The starting design is a 71-residue minibinder directed at a bacterial polyketide cyclase.

Target sequence: MKSVAVFLVSSFMLPAFAGPVQDANKKLVTDFYNMAFNDHKPTEAAKKYFGPKYIQHNPNVPNGAAAFYNYFEGHFKKNPQSKAIIYRTLADGDLVALHLNSKLNDKDPGRAIVDIFRVENGKIVEHWDVVQPVPEKTANGNTMFDGQNEK

Starting binder sequence: QELDTEGMSPLMLFMYEQLLEAYENGKVTDEEFEELKKDLEMLKNGDPSVDEDKLWAAVMNAINPDRPLFH

Predicted structure:
Amino acid sequence: MKSVAVFLVSSFMLPAFAGPVQDANKKLVTDFYNMAFNDHKPTEAAKKYFGPKYIQHNPNVPNGAAAFYNYFEGHFKKNPQSKAIIYRTLADGDLVALHLNSKLNDKDPGRAIVDIFRVENGKIVEHWDVVQPVPEKTANGNTMFDGQNEK
Amino acid sequence: QELDTEGMSPLMLFMYEQLLEAYENGKVTDEEFEELKKDLEMLKNGDPSVDEDKLWAAVMNAINPDRPLFH
């Protein structure tokens, strides 16, 4: 009789984790976003966090850091109460996605935004976005972010 | 009067087309339109006093004064 050793291979279904690189990228992008959009320091944020290139995929916006900070310096001067409320930060590979509400002031219902950034060598080098207005009425009674609409 | 678009960069052409559309739709005043159009012509002619990215930002702010089209 030949003994057959049966090796039991346990498949562990680990939860999907962002790795250490993805965690660092999420922090990097969040720190950039808060400096630019909540501290109203878009020029300083671009200098600190952008790489040698900043490739832009929004069809209204040229490539490069200068387009970014020239626009938002003017925008925040006109809208000193504007803020971005980040609800979700997701990372996969070298990409970070932010899900947020961009508001001109506390009375503004805002715009739902998904921003996607690519991180290369610890710097932000590429950007995509989609923007959707926050409506006054919804079919489901929920906010576009967390919780339910107030009455 | 329309500008001659021959020799415009892709970004210059984008700015001009957006500015024309905004003017036709009443989103910018006559004064805003003529001022930005003059700056765009100066940029096309290589005038170093006009920065392309700053002009683009000024055009976007004029045509969308309330809300940015991007983040």

The binder's third helix lies across the target, with W56 hydrogen bonding to the backbone of target N60 and nestling against target V61, P62, A67 and Y71. From the first helix, binder L11 and F14 touch target P62 and N60, respectively. In the tail, binder R67 forms a salt bridge with target D108, and binder F70 rests among target N58, V61, Y71 and F72. Binder H71, the terminal residue, hydrogen bonds to target Y33 and S102.

All structures and binding effects here are computed, and none is measured. Each step mutates the running best, initially the starting design, and is compared with it. Mutations always refer to the binder.

Step 1 combines A57F and F70Y, and the predicted effect is strongly negative. No reliable pose emerges, so the new contacts cannot be read. Binder A57 lies against target N70 and Y71, where a phenyl ring may not fit, while tyrosine adds a hydroxyl to the largely nonpolar surroundings of binder F70. Either could be responsible.

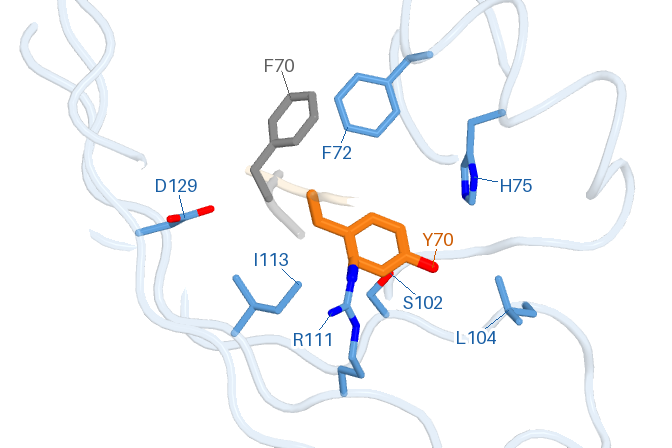
F70Y is shown near target F72, H75 and S102, with the old side chain gray, the new one orange and target residues blue. These views use one predicted model apiece and draw its polar contacts as dashes; only those that persist from model to model count as bonds in the text.

Step 2, D53Y with N64Y, is predicted to boost binding. Tyrosine 53 keeps the aspartate's contacts with target A66 and A67 and also reaches target P62. An aromatic ring plausibly suits this nonpolar patch better than a carboxylate, which is costly to strip of water. Binder Y64 finds no steady partner, so position 53 is the likelier source of the gain. Both mutations enter the running best.

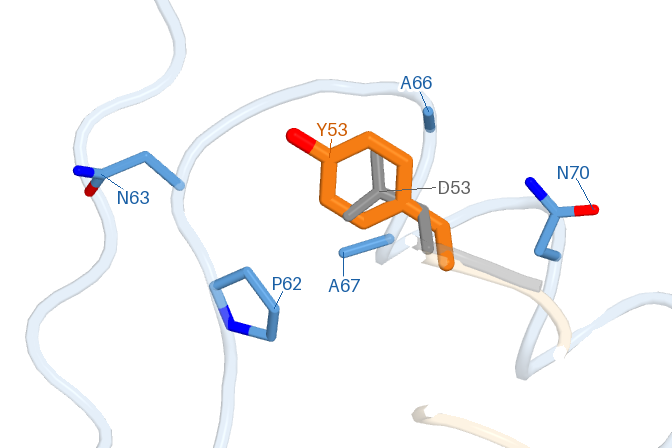
D53Y is shown with target P62, A66 and A67.

In step 3, F14N and R67Q are predicted to diminish binding sharply. Asparagine 14 loses touch with target N60. Glutamine 67 still meets target R111, but gives up target L104 and the salt bridge to target D108. The backbone hydrogen bonds from binder P68 and L69 to the target also disappear, suggesting a loosened tail.

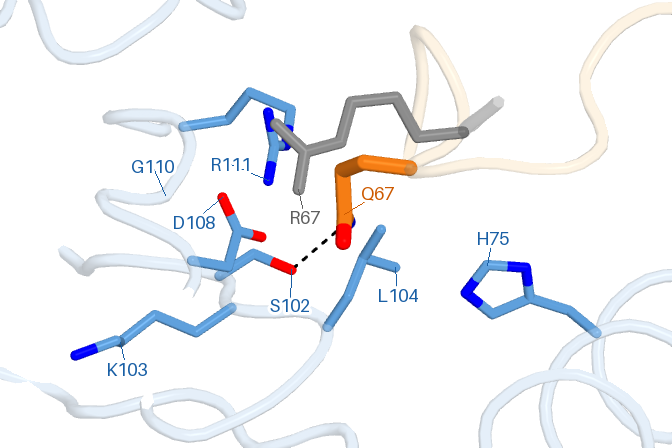
R67Q is shown with target L104, D108 and R111.

Step 4 pairs F14Y with F70L, for a large negative predicted effect. Tyrosine 14 makes a hydrogen bond to target N60. Leucine 70 stays against target V61, Y71 and F72 but no longer reaches target N58, and neighboring binder residues lose contacts too. Leucine is hydrophobic, but may fill this space less well than a broad, flat ring.

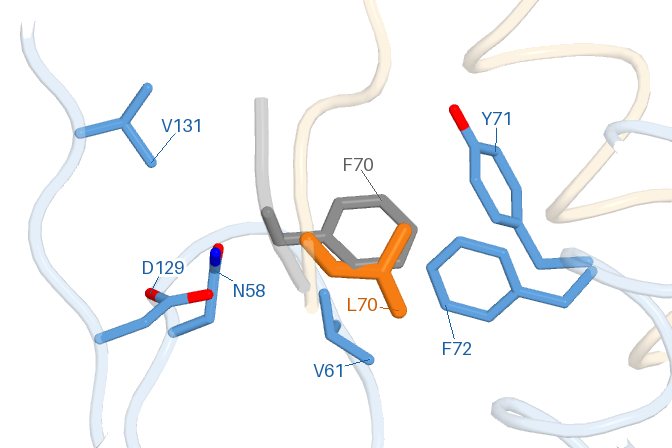
F70L is shown with target N58, V61, Y71 and F72.

Step 5 tries F70L with K54N, and predicted binding again falls steeply. Asparagine 54 only grazes target N70, which the lysine lay against, and leucine 70 now misses both target N58 and F72. Two similar outcomes with different partners point toward F70L as a cause, although it is never tested alone.

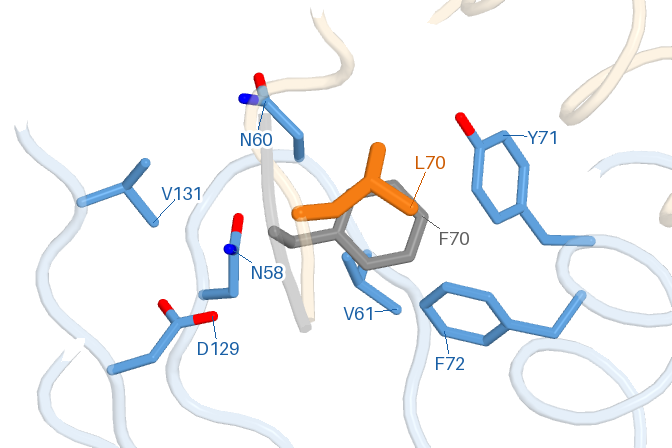
F70L is shown among target N58, N60, V61, Y71 and F72.

For A57N and R67D in step 6, the predicted effect is strongly negative. Asparagine 57 keeps the alanine's contact with target Y71. Aspartate 67, however, abandons target L104, D108 and R111. Reversing the charge probably turns attraction to target D108 into repulsion, and the nearby positive charge of target R111 does not appear to compensate.

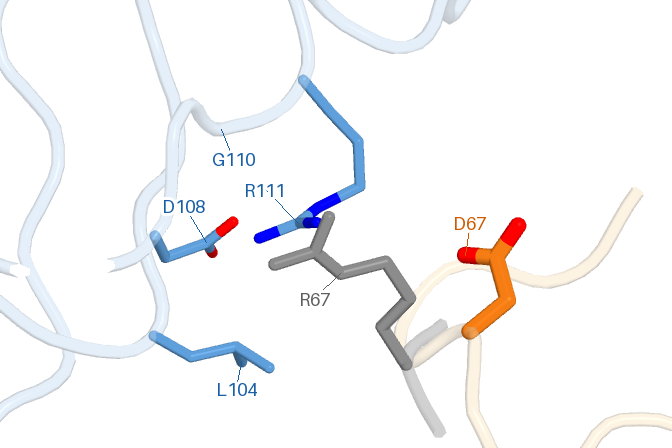
R67D is shown with target L104, D108 and R111.

Step 7 introduces F14V and R67H, which are predicted to diminish binding greatly. The short valine loses target N60. Histidine 67 touches target L104, G110 and R111 and hydrogen bonds to target D108, but the salt bridge is gone. A mostly neutral histidine may be a poor substitute for a charged partner, though the loss at position 14 could matter as well.

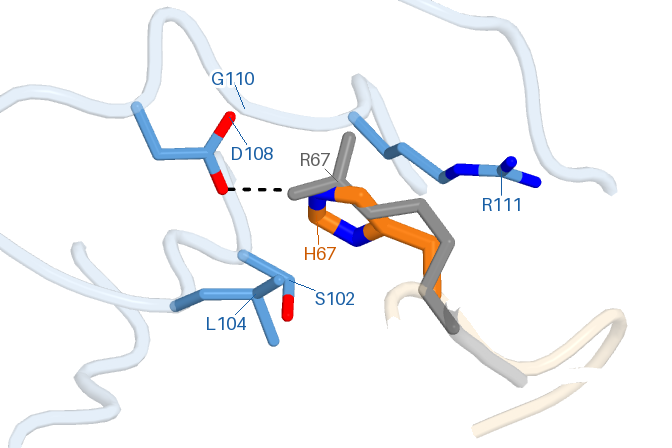
R67H is shown with target L104, D108, G110 and R111.

With L69Q and H71Y, step 8 has a large negative predicted effect, and the binder cannot be placed with confidence. The original binder H71 sits among target F37, F72 and I113 while hydrogen bonding to target Y33 and S102. Tyrosine may be too long for that pocket, but there is no dependable structure to confirm it.

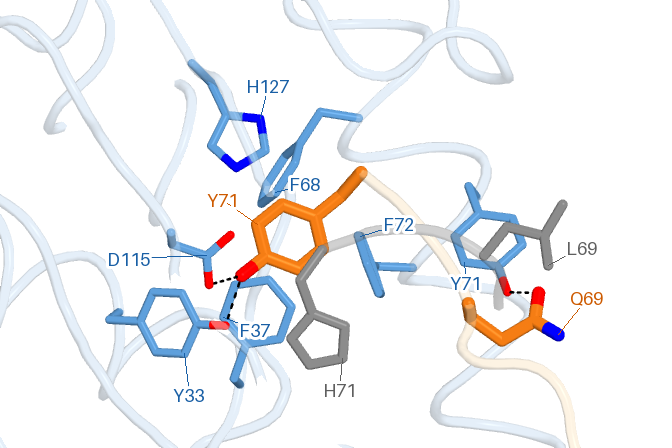
H71Y and L69Q are shown with target Y33, F37, F68 and F72.

The mutations of step 9, R67I and P68L, are predicted to diminish binding. Isoleucine cannot form the salt bridge to target D108 and merely brushes target Y71. Leucine 68 retains target Y71 but loses the proline's contact with target H75 and its backbone hydrogen bond to target R111. Removing proline may also leave the tail more flexible.

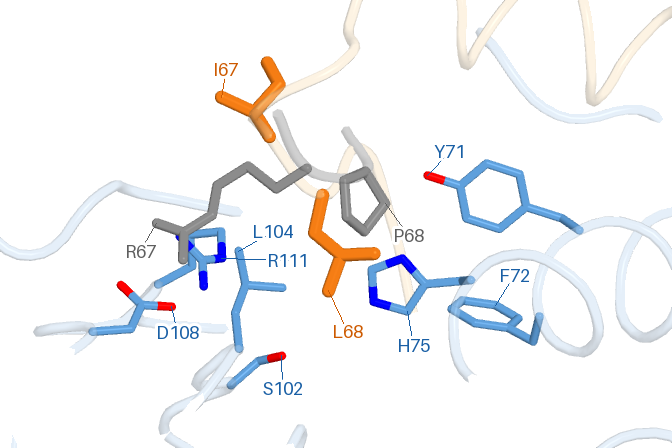
R67I and P68L are shown with target Y71, H75, D108 and R111.

Step 10 joins L69Q to H71L, with a negative predicted effect. Glutamine 69 preserves the backbone hydrogen bond to target N58 but loses the contact with target N60. Leucine 71 keeps the histidine's nonpolar contacts and its backbone bond to target D129, yet cannot hydrogen bond to target Y33 or S102. The milder decline than in step 8, which shares L69Q, suggests that this pocket accommodates leucine more readily than tyrosine.

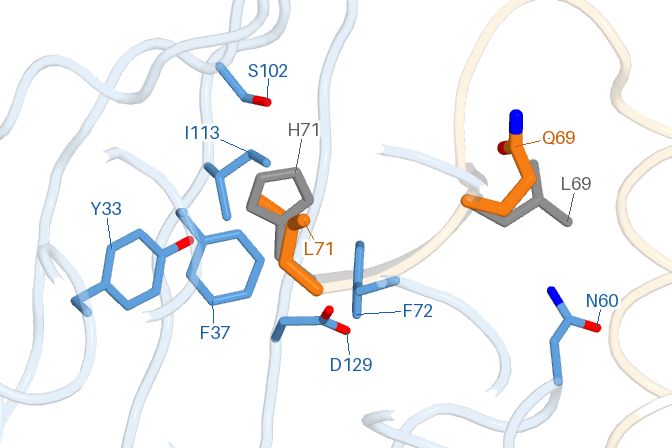
H71L and L69Q are shown with target Y33, F37, N60, S102 and I113.

In step 11, P10Q and F70W have a positive predicted effect. Position 10 has no lasting contact with the target before or after. Tryptophan 70 keeps all the phenylalanine's partners and adds target N60, so its larger ring system probably fills the site more completely. Binder R67 gains a hydrogen bond to the backbone of target S102, while binder P68 loses its bond to target R111. Both mutations are carried forward.

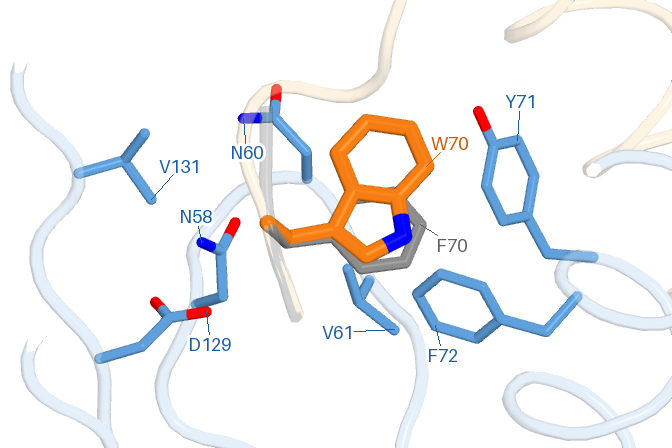
F70W is shown with target N58, N60, V61, Y71 and F72.

Step 12 makes N61Y and L69P, a pair predicted to boost binding. Binder N61 only skims target Y71 by this stage, whereas tyrosine lies against target Y71 and G74 and hydrogen bonds to the backbone of target N70 and Y71. Proline 69 keeps the backbone bond to target N58 and may stiffen the tail in a suitable shape. Their contributions cannot be separated, and both join the running best.

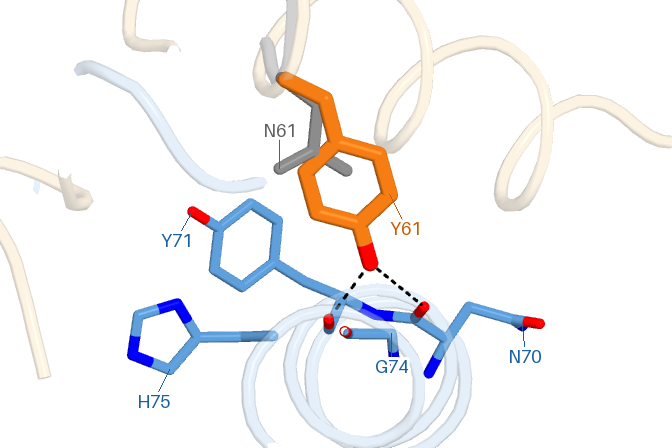
N61Y is shown with target N70, Y71 and G74.

For F14Y and Y53I in step 13, the predicted effect is essentially neutral. Tyrosine 14 adds hydrogen bonds to target N60 and the backbone of target P59. Isoleucine 53 covers the same nonpolar patch as tyrosine and also touches target N70. Both may be tolerated, or their effects may cancel; either way, extra contacts do not guarantee a gain. The running best is unchanged.

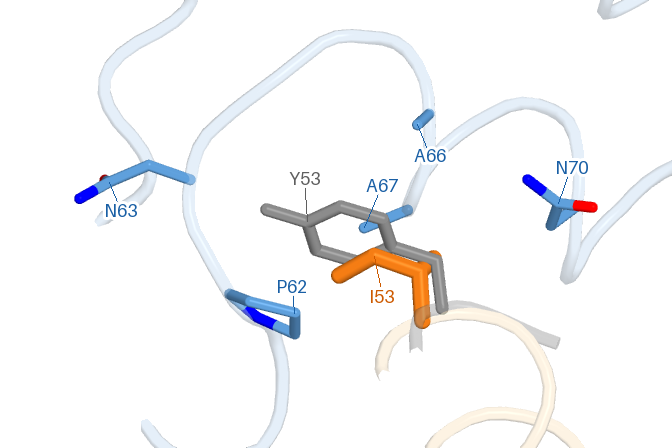
Y53I is shown with target P62, A66, A67 and N70.

Step 14 brings R67N and P69S, which are predicted to diminish binding. Asparagine 67 hydrogen bonds to target R111 but loses target L104 and D108. Serine 69 retains the backbone bond to target N58 and adds a hydrogen bond to target N60. These new bonds apparently do not repay the loss of the salt bridge and of proline's rigidity.

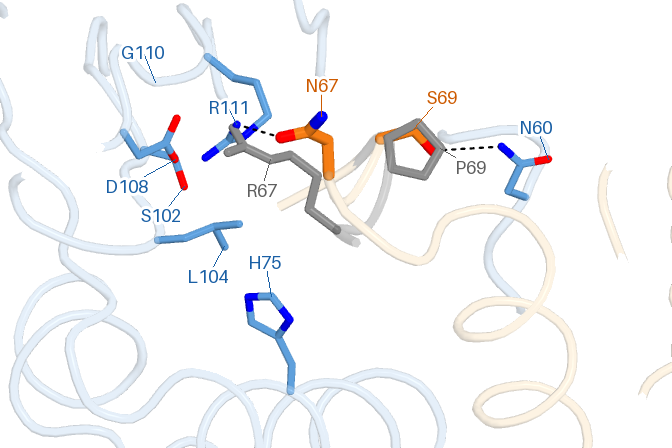
R67N and P69S are shown with target N60, L104, D108 and R111.

The predicted effect of P65N and W70P, step 15, is strongly negative. Asparagine 65 loses the proline's backbone hydrogen bond to target K78. Proline 70 touches only target V61 and Y71, leaving much of the tryptophan's site vacant. Its binder neighbors P69 and H71 lose hydrogen bonds to target N58 and S102, respectively, so the disturbance seems to spread along the tail.

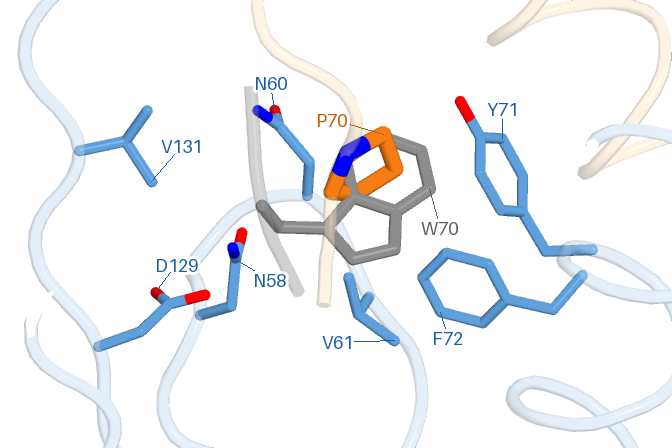
W70P is shown with target N58, N60, V61, Y71 and F72.

In step 16, A57L and Y61F are predicted to diminish binding substantially. Phenylalanine 61 stays against target Y71 and G74 and adds H75, but lacks the hydroxyl for hydrogen bonding to the target backbone. Leucine 57 gains target N70, while binder Y53 loses target A66 and A67. The added bulk may push the helix out of position, consistent with the poor results whenever position 57 is enlarged.

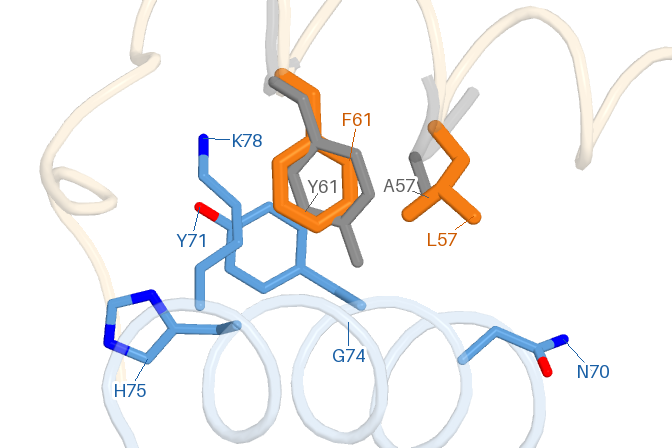
Y61F and A57L are shown with target N70, Y71, G74 and H75.

Step 17 combines P69T and W70Y, giving a large negative predicted effect. The tail rearranges: tyrosine 70 moves toward target F37 and I113, the pocket that held binder H71, and hydrogen bonds to target H75 and S102. Threonine 69 loses the backbone bond to target N58, and binder R67 loses its salt bridge. Together with step 1, this suggests that not every aromatic ring suits position 70.

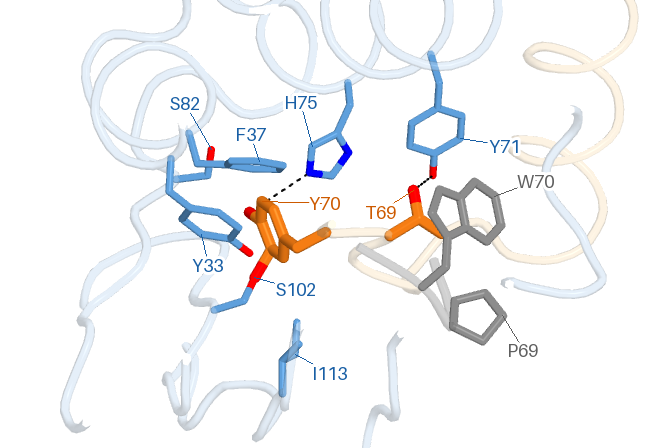
W70Y and P69T are shown with target F37, H75, S102 and I113, with the old binder laid onto the new pose.

K54R and Y64L, in step 18, are predicted to diminish binding markedly. Arginine 54, like the lysine it replaces, scarcely reaches target N70, and leucine 64 loses only a glancing contact with target N60. These local changes do not explain so large a decline. Elsewhere, binder Y61 and P65 lose hydrogen bonds to target N70 and K78, respectively, hinting at an indirect shift.

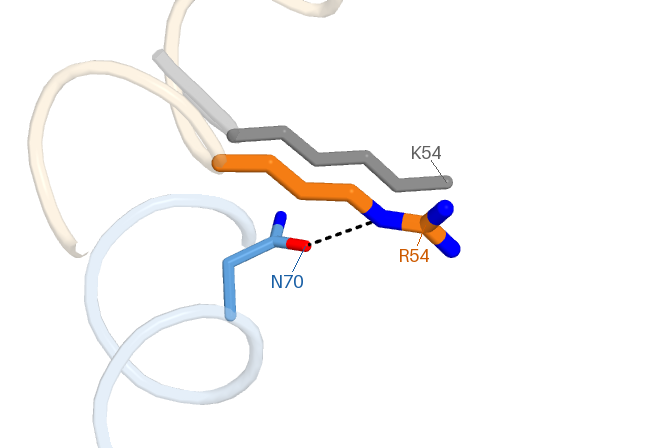
K54R is shown beside target N70.

Step 19 tests F14L with Y53H, and the predicted effect is negative. Leucine 14 loses target N60 and only brushes target P59. Histidine 53 keeps the tyrosine's partners, target P62, A66 and A67, although its more polar ring may suit them less well.

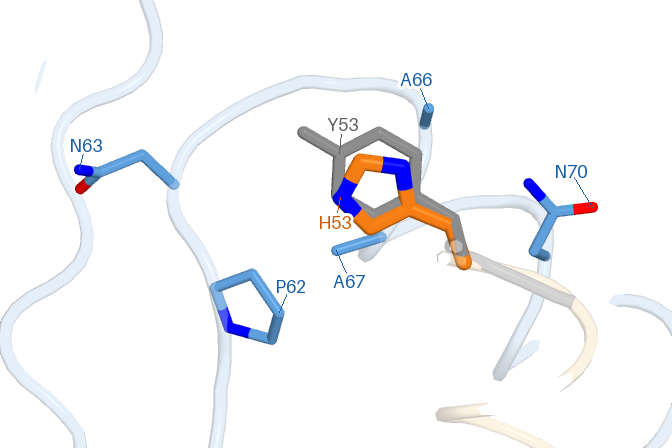
Y53H is shown with target P62, A66 and A67.

The best design overall is the product of step 12, carrying P10Q, D53Y, N61Y, N64Y, L69P and F70W. It has a confidently modelled interface and is predicted to bind far better than the starting design.

Final binder sequence: QELDTEGMSQLMLFMYEQLLEAYENGKVTDEEFEELKKDLEMLKNGDPSVDEYKLWAAVMYAIYPDRPPWH

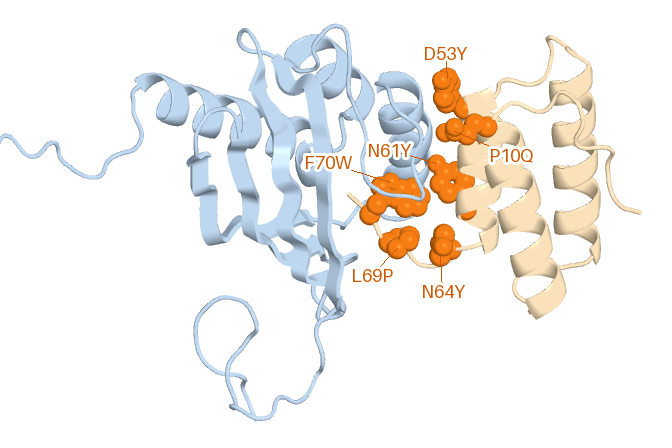
The final complex is shown with the target pale blue, the binder pale orange and the side chains that differ from the start as orange spheres.

Because the mutations came in pairs, each preference is an inference. In the tail, the predictions favor arginine at binder position 67 to pair with target D108, tryptophan at 70 to fill the space beside target N58, V61, Y71 and F72, and histidine at 71 to reach target Y33 and S102. Prolines at binder positions 65, 68 and 69 may help hold these side chains in place.

Along the binder's helices, the predictions favor a largely nonpolar residue at 53 over target P62, A66 and A67, a small alanine at 57, and tyrosine at 61 to hydrogen bond to the target backbone. An aromatic ring at binder position 14 maintains contact with target N60. Binder W56 is a central contact, though it is never varied, and K54 and Y64 are worth retaining despite their faint contacts. The predictions argue against enlarging binder position 57, removing the positive charge at 67, placing leucine, proline or tyrosine at 70, or giving up the histidine at 71.